# A nanobody against SoxS

The target is the SoxS protein from Paracoccus, possibly a single domain of it.

Target sequence: MLALAVSAVPVGSAARAPADGIAPRGLALVMVDRAGCSFCDAWRREILPGYGAHAIGRALPLAVVPIDGPWPDGLVLDRAPQITPSFLILRDRVEIARLEGYPGARHFWAALDDLILAARPRGTG

Starting nanobody: EVQLVESGGGLVQPGGSLRLSCAASGRTFSTLSMAWFRQAPGQEREFVAGISRDGLLKLYADSVRGRFTNSRDNSKNTLYLQMNSLRAEDTAVYYCAATESRGLYVSISPSGYDYWGQGTLVTVSS

The two are predicted to dock like this:
């Protein structure tokens, strides 16, 4: 039990256990939600069931954070989220892209694909 | 302080086309994420189209997808909205909106944008 839980976490990313579900290094997607949010419910119906099976979803491990907090420590955000749902792409806990609002299932994956492509370090390591 | 001025509105028949422009001044245009919103009488402002500061992320409301094209020309500090196949329900005041962003950013909410133009009226008469 212990060995399985520990062995599932890469050594480099296990320097500090992510109590909030966000790895200290690498890419992540934060979905910011609120109770009673109909667009958040639409995203949960249309995207969430297939998120882990989608190639983009595998590249962007998902965490869900309530807009009113508590917010995970150590995040560097561009600005406080204004609406729900909002989608923050983080690299090493630093926000590199954001989509505020859910544009529907057709546009959601395409928008994330464009954001990942634009955020790739070309020639910058 | 960012100043935004829309132009290009007018009267057009259904099925017609218009191109709206939004000239920006006061700050470096390339740091602005921008969007078009519209407001019909008696309604709240609704998202039409958004574009990130580098132009790589473009987003459209379902009601305009395939008919409207959002684009930007950073050398002219100008945002454009090409509107084709116009319908009576597109009649509204169209607003240009902007906010500075460090990364790629688009919001479908008016609250995501700090700077607003005065609007330009588009009337599609049946």
């Amino acid at each position: 039990m212990l060995a399985l839980a520990v062995s599932a976490v890469p050594v480099g990313s296990a320097a500090r256990a992510p109590a909030d579900g966000i790895a200290p290094r690498g890419l992540a997607l934060v979905m910011v939600d609120r109770a009673g949010c109909s667009f958040c419910d639409a995203w949960r119906r249309e995207i969430l069931p297939g998120y882990g099976a989608h190639a983009i979803g595998r590249a962007l491990p998902l965490a869900v954070v309530p807009i009113d907090g508590p917010w995970p420590d150590g995040l560097v955000l561009d600005r406080a989220p204004q609406i729900t749902p909002s989608f923050l792409i983080l690299r090493d806990r630093v926000e590199i892209a954001r989509l505020e609002g859910y544009p529907g299932a057709r546009h959601f994956w395409a928008a994330l694909d464009d954001l990942i492509l634009a955020a790739r370090p070309r020639g910058t390591g | 302080e960012v100043q935004l001025v829309e132009s290009g509105g007018g009267l057009v028949q259904p099925g017609g086309s218009l191109r709206l422009s939004c000239a920006a001044s006061g700050r470096t245009f390339s740091t602005l994420s921008m969007a078009w919103f519209r407001q019909a009488p008696g309604q709240e402002r609704e998202f039409v189209a958004g574009i990130s500061r580098d132009g790589l992320l473009k987003l459209y409301a379902d009601s305009v997808r395939g008919r409207f094209t959002n684009s930007r020309d950073n050398s002219k500090n100008t945002l454009y909205l090409q509107m084709n196949s116009l319908r009576a329900e597109d009649t509204a005041v169209y607003y240009c909106a902007a906010t500075e962003s460090r990364g790629l950013y688009v919001s479908i909410s008016p609250s995501g944008y700090d700077y607003w133009g005065q609007g330009t009226l588009v009337t599609v008469s049946s």

Numbering runs sequentially along each chain, without an antibody scheme. All structures and binding effects here are computed predictions, not laboratory observations.

The binder's CDR3 lies along a target strand. Its Leu104, Val106 and Ile108 form backbone hydrogen bonds with the target's Ile96, Arg98 and Glu100, while its Tyr105 rests near the target's Arg79. In CDR2, Leu56 and Leu57 lean on a target helix at Ala118 and Leu115. Each step is compared with the reference, the best design so far, which is initially this one.

## CDR3 and the neighbouring CDR2

Problem: What does S107R, in CDR3, do?

Solution: It is predicted to destabilize the complex greatly. Binder Ser107 only grazes the target's Ile83 and Glu100, and arginine yields no reliable pose. A long, positive side chain may fit poorly so near the target's Arg79.

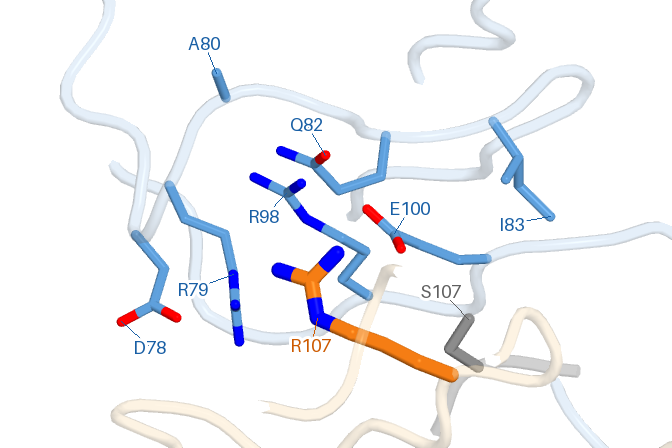
S107R is laid onto the earlier pose near target Arg79, Ile83 and Glu100, with the old side chain gray, the new one orange and target residues blue. Only one of the repeated predictions is pictured each time, with dashes for its possible hydrogen bonds; the text counts only contacts that most of the models share.

Problem: How does L59K/G112Y, spanning CDR2 and CDR3, fare?

Solution: Computed binding drops sharply. Binder Leu59 lightly touches target Leu99, and binder Gly112 brushes target Arg79 and Glu100. The variant cannot be placed with confidence. Either the new charge or the new bulk could be responsible.

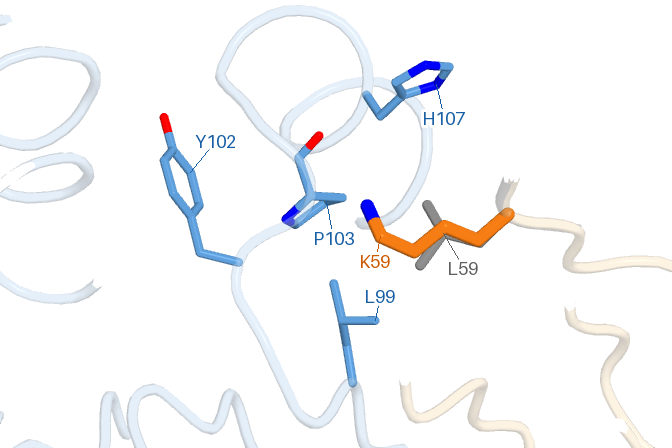
L59K is laid onto the earlier pose near target Leu99, Pro103 and His107.

Problem: What follows from shortening the CDR2 leucines with L56V/L57V?

Solution: The pair is predicted to be tolerated, with no clear gain, so the reference stays. Binder position 56 moves from target Ala118 to Asp114, and position 57 adds target Asp114 while keeping Leu115. Binder Arg102 loses its backbone hydrogen bond to target Asp78. The helix seems to accept smaller nonpolar partners.

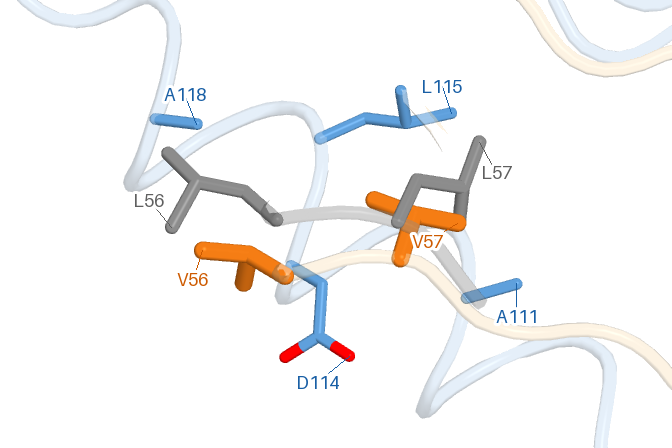
L56V/L57V is shown with target Asp114, Leu115 and Ala118.

## The strand and its flanking loops

Problem: Does V106I, in CDR3, matter?

Solution: The modelled interaction gets stronger, and this becomes the reference. Isoleucine preserves valine's backbone bonds to target Arg98 and Glu100 and also packs against target Leu99. Both side chains are beta-branched and suit a strand, so the extra carbon probably adds hydrophobic contact without disturbing the pairing.

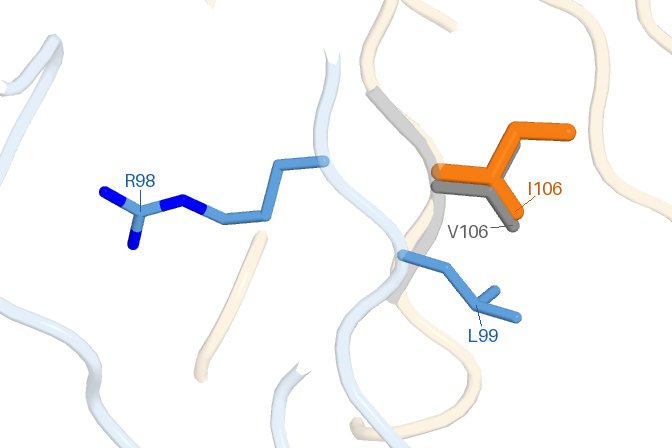
V106I is shown with target Arg98 and Leu99.

Problem: What happens when Y105F removes a CDR3 hydroxyl?

Solution: Computed binding is essentially unchanged, and the replacement is not kept. Phenylalanine still lies against target Arg79, Arg98 and Glu100, but lacks tyrosine's hydrogen bond to Glu100. Binder Leu59 and Ile106 also lose their packing on target Pro103 and Leu99, respectively. The hydroxyl appears dispensable.

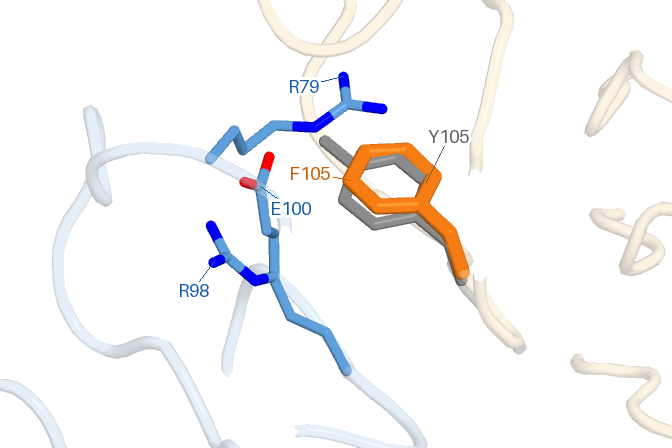
Y105F is shown with target Arg79, Arg98 and Glu100.

Problem: How does Y105H compare?

Solution: It is predicted to be advantageous and joins V106I in the reference. Histidine retains the hydrogen bond and packing with target Glu100 but no longer rests on Arg79 or Arg98. Binder Ile108 gains contact with target Tyr102, while binder Leu59 leaves target Pro103. A smaller polar ring may sit more easily among these charged residues.

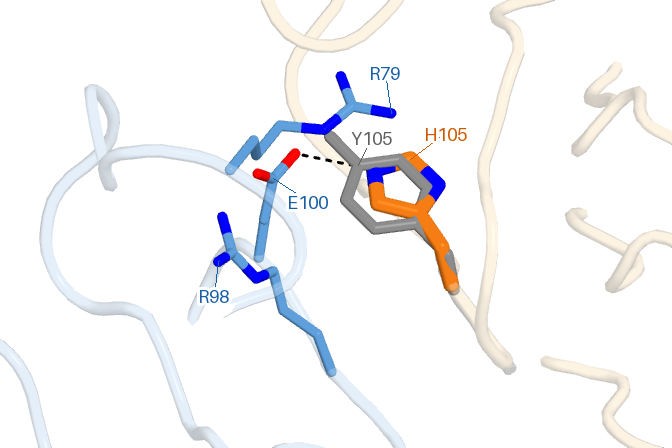
Y105H is shown with target Arg79, Arg98 and Glu100.

Problem: What is the effect of G112R, later in CDR3?

Solution: The variant is predicted to bind far more weakly. The binder's glycine just skims target Arg79, Ile83 and Glu100, and with arginine no dependable pose emerges. The site may lack room, or the loop may need glycine's backbone freedom.

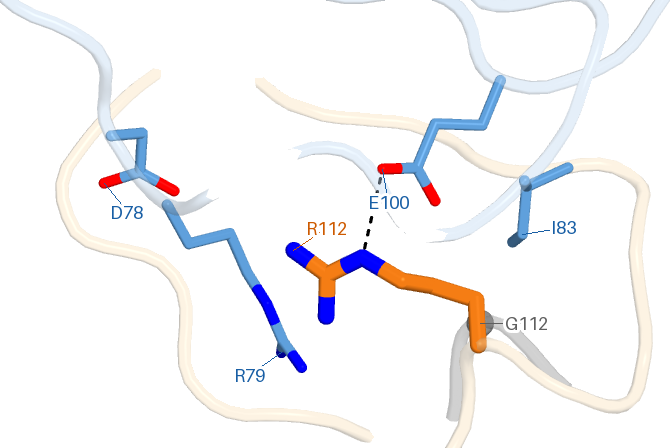
G112R is shown with target Arg79, Ile83 and Glu100.

Problem: What comes of I108S, in CDR3?

Solution: The modelled interaction gets much weaker. Serine keeps the backbone pairing with target Glu100 and adds a hydrogen bond to that residue's backbone, but loses isoleucine's packing on target Gly101 and Tyr102. The polar bond apparently cannot replace that nonpolar cover.

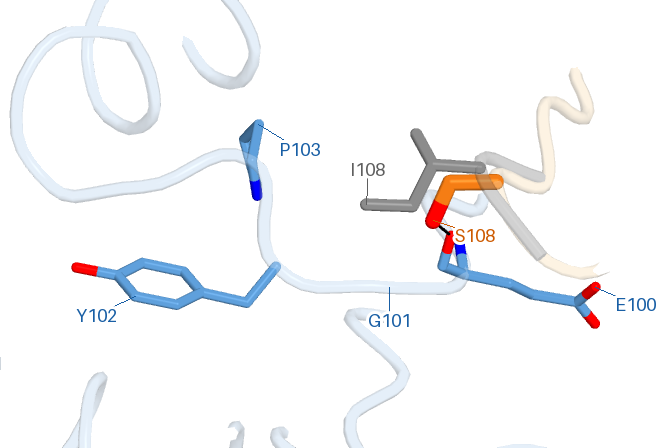
I108S is shown with target Glu100, Gly101 and Tyr102.

Problem: How does the CDR3 pair R102H/S107Y perform?

Solution: It is predicted to be severely damaging. Binder Arg102's backbone bond to target Asp78 gives way to a faint histidine contact with target Trp71. Binder Ser107, which in this reference hydrogen-bonds to target Glu100, becomes a tyrosine lying on target Leu77 through Ala80. The pose shifts, separating binder Asp62 from target His107 and binder Leu104 from target Ala97. Crowding at 107 would fit the S107R result, but neither replacement is isolated here.

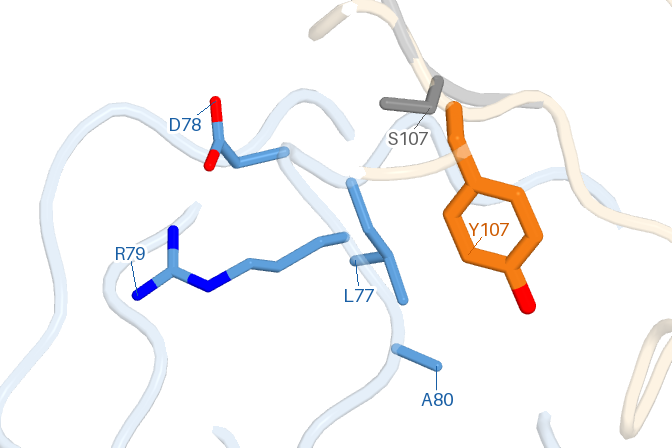
S107Y is shown near target Leu77, Asp78, Arg79 and Ala80, with the old binder laid onto the new pose.

Problem: What does H105R bring to CDR3?

Solution: Computed binding goes down steeply. Arginine trades histidine's hydrogen bond for a salt bridge with target Glu100, but also presses against the positive target Arg79. Repulsion probably outweighs the bridge, a cost that tyrosine, phenylalanine and neutral histidine avoid.

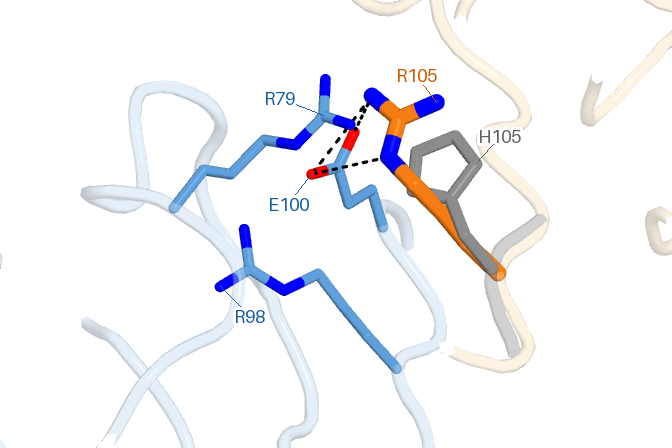
H105R is shown with target Arg79, Arg98 and Glu100.

## The helix and the Arg79 loop

Problem: What results from L57T/S101T, in CDR2 and CDR3?

Solution: The pair is predicted to stabilize the complex, and both replacements enter the reference. Binder Thr57 keeps leucine's packing on target Asp114 and Leu115 and adds a hydrogen bond to the Asp114 backbone. Binder Thr101, like the serine before it, hardly meets target Asp78 and Arg79. Elsewhere, binder Leu56 and Ser111 gain packing on target Ala118 and Ile83, respectively, while binder Asp62 loses packing on target His107. The new hydrogen bond, which valine cannot make, is a plausible contributor, though the credit cannot be divided.

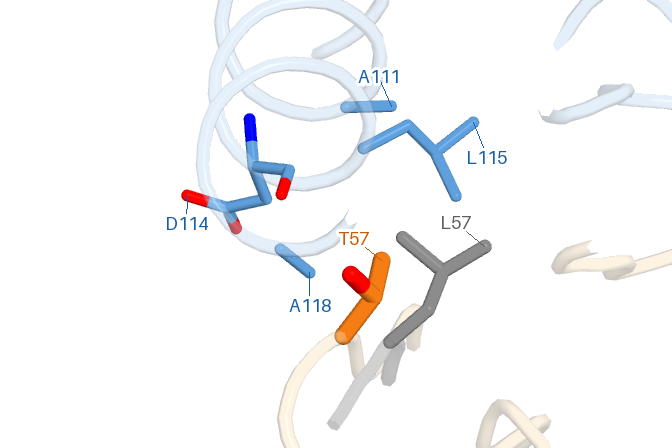
L57T is shown with target Asp114, Leu115 and Ala118.

Problem: What does S111R/G112W do to CDR3?

Solution: The complex is predicted to be greatly destabilized. Binder Ser111 nestles against target Ile83, with binder Gly112 at the fringe of the interface, and the variant finds no trustworthy pose. Losing glycine may be enough, as with G112R, but Arg111 could also contribute.

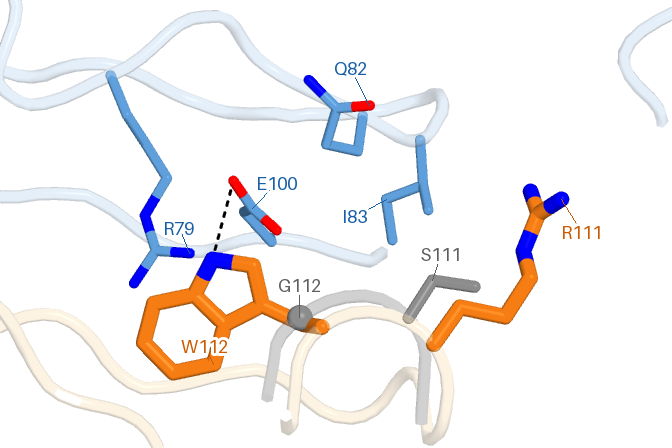
S111R/G112W is shown with target Arg79, Ile83 and Glu100.

## CDR3 along the strand and beside Ile83

Problem: How does I106D turn out?

Solution: This design is predicted to bind much more weakly. Binder Ile106 pairs with the target strand and covers its Leu99, whereas aspartate gives no credible pose. A charge probably suits this hydrophobic spot poorly, and aspartate favors strands less than valine or isoleucine does.

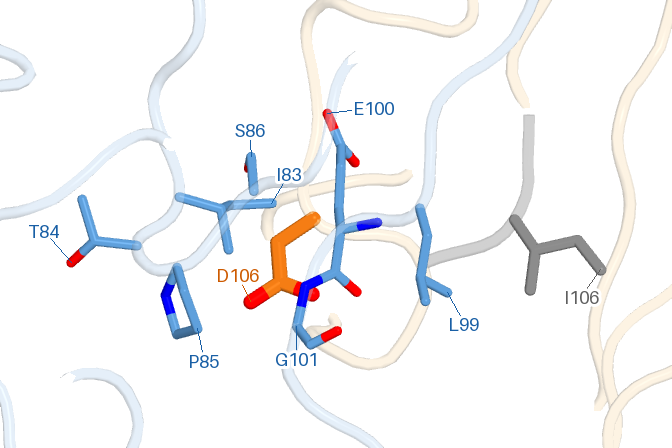
I106D is laid onto the earlier pose near target Ile83, Leu99 and Glu100.

Problem: What changes with G112H?

Solution: The modelled interaction weakens greatly. Unlike the barely engaged glycine, histidine packs on target Arg79 and bonds to it through the backbone. However, binder His105 switches from target Glu100 to Asp78, binder Gly103 takes over Arg102's bond to target Asp78, and binder Ile108 leaves target Tyr102. The new side chain seems to force an unfavorable rearrangement of the loop.

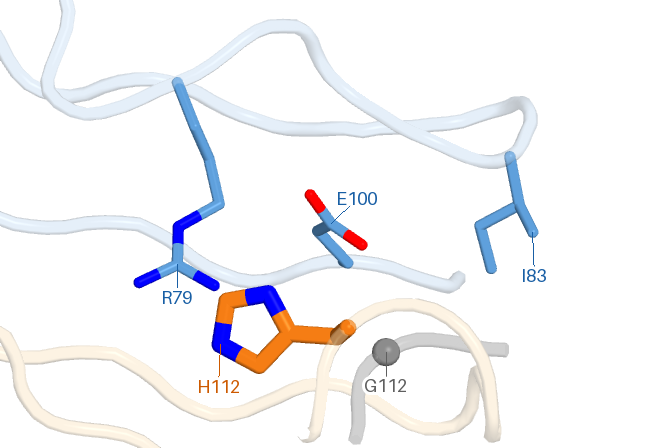
G112H is shown with target Arg79, Ile83 and Glu100.

Problem: Does S109R, in CDR3, make a difference?

Solution: Computed binding holds about level, so the reference stands. Arginine keeps serine's contact with target Ile83 and hydrogen-bonds to the backbone of target Thr84. Binder Asp62 gains a salt bridge to target Arg106, and binder Arg102 gains contacts with target Leu77 and Asp78, while binder Ser111 leaves target Ile83. The contacts do not explain why these additions bring no benefit.

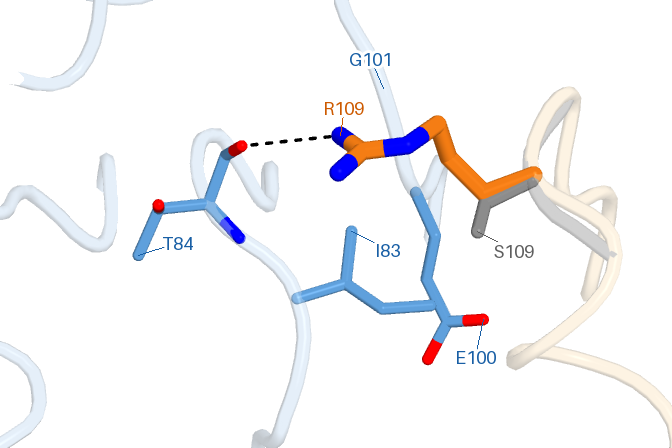
S109R is shown with target Ile83 and Thr84.

Problem: What is the result of L104F, in CDR3?

Solution: It is predicted to be damaging and is not kept. Phenylalanine maintains the backbone bonds to target Ile96 and Arg98 and the packing on Ala97, Ala118 and Ala119, but loses leucine's contact with target Leu115. Binder Leu56 also slips off target Ala118. A flat ring probably fits between strand and helix less well than leucine.

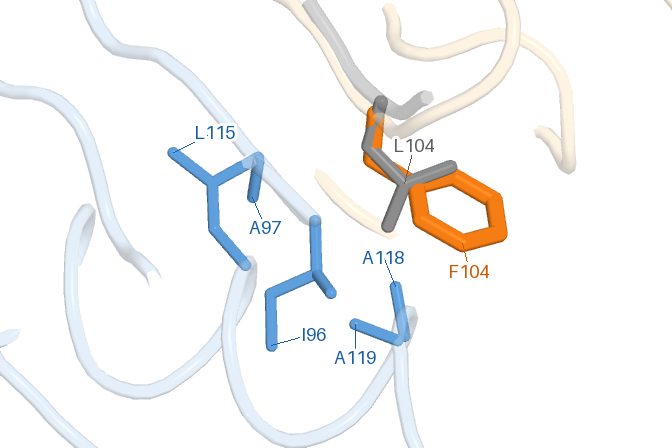
L104F is shown with target Ala97, Leu115, Ala118 and Ala119.

## The whole interface

The best design carries L57T/S101T/Y105H/V106I and is predicted to bind far more tightly than the start, with a confidently modelled interface.

Final nanobody: EVQLVESGGGLVQPGGSLRLSCAASGRTFSTLSMAWFRQAPGQEREFVAGISRDGLTKLYADSVRGRFTNSRDNSKNTLYLQMNSLRAEDTAVYYCAATETRGLHISISPSGYDYWGQGTLVTVSS

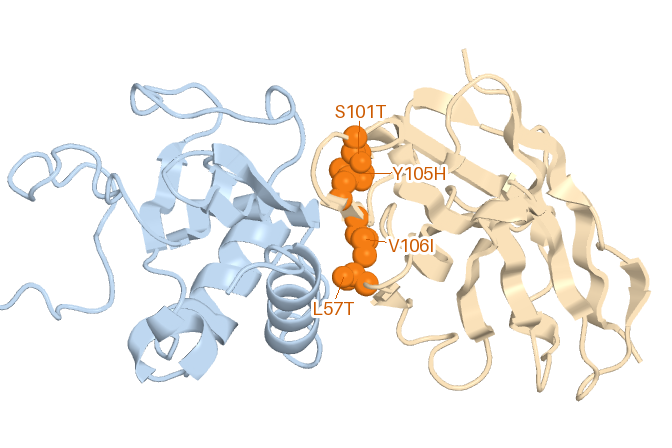
The final complex shows the target in pale blue, the binder in pale orange and side chains that differ from the start as orange spheres.

The predictions favor a CDR3 that pairs with the target strand through binder positions 104, 106 and 108, each bearing a branched hydrophobic side chain. Leucine suits 104, between strand and helix. Isoleucine suits 106, against target Leu99, and 108, against target Gly101 and Tyr102.

On the charged side, they favor histidine at binder position 105 and serine at 107, both bonding to target Glu100, with glycine kept at 112. At the helix, the best design uses binder Leu56 and Thr57, although threonine's benefit appears only together with S101T. Binder position 109 accepts serine or arginine.

The models argue against arginine at binder position 105, bulk at 107 or 112, phenylalanine at 104, aspartate at 106 and serine at 108. An added hydrogen bond or salt bridge does not appear to repay lost hydrophobic packing or a clash of like charges.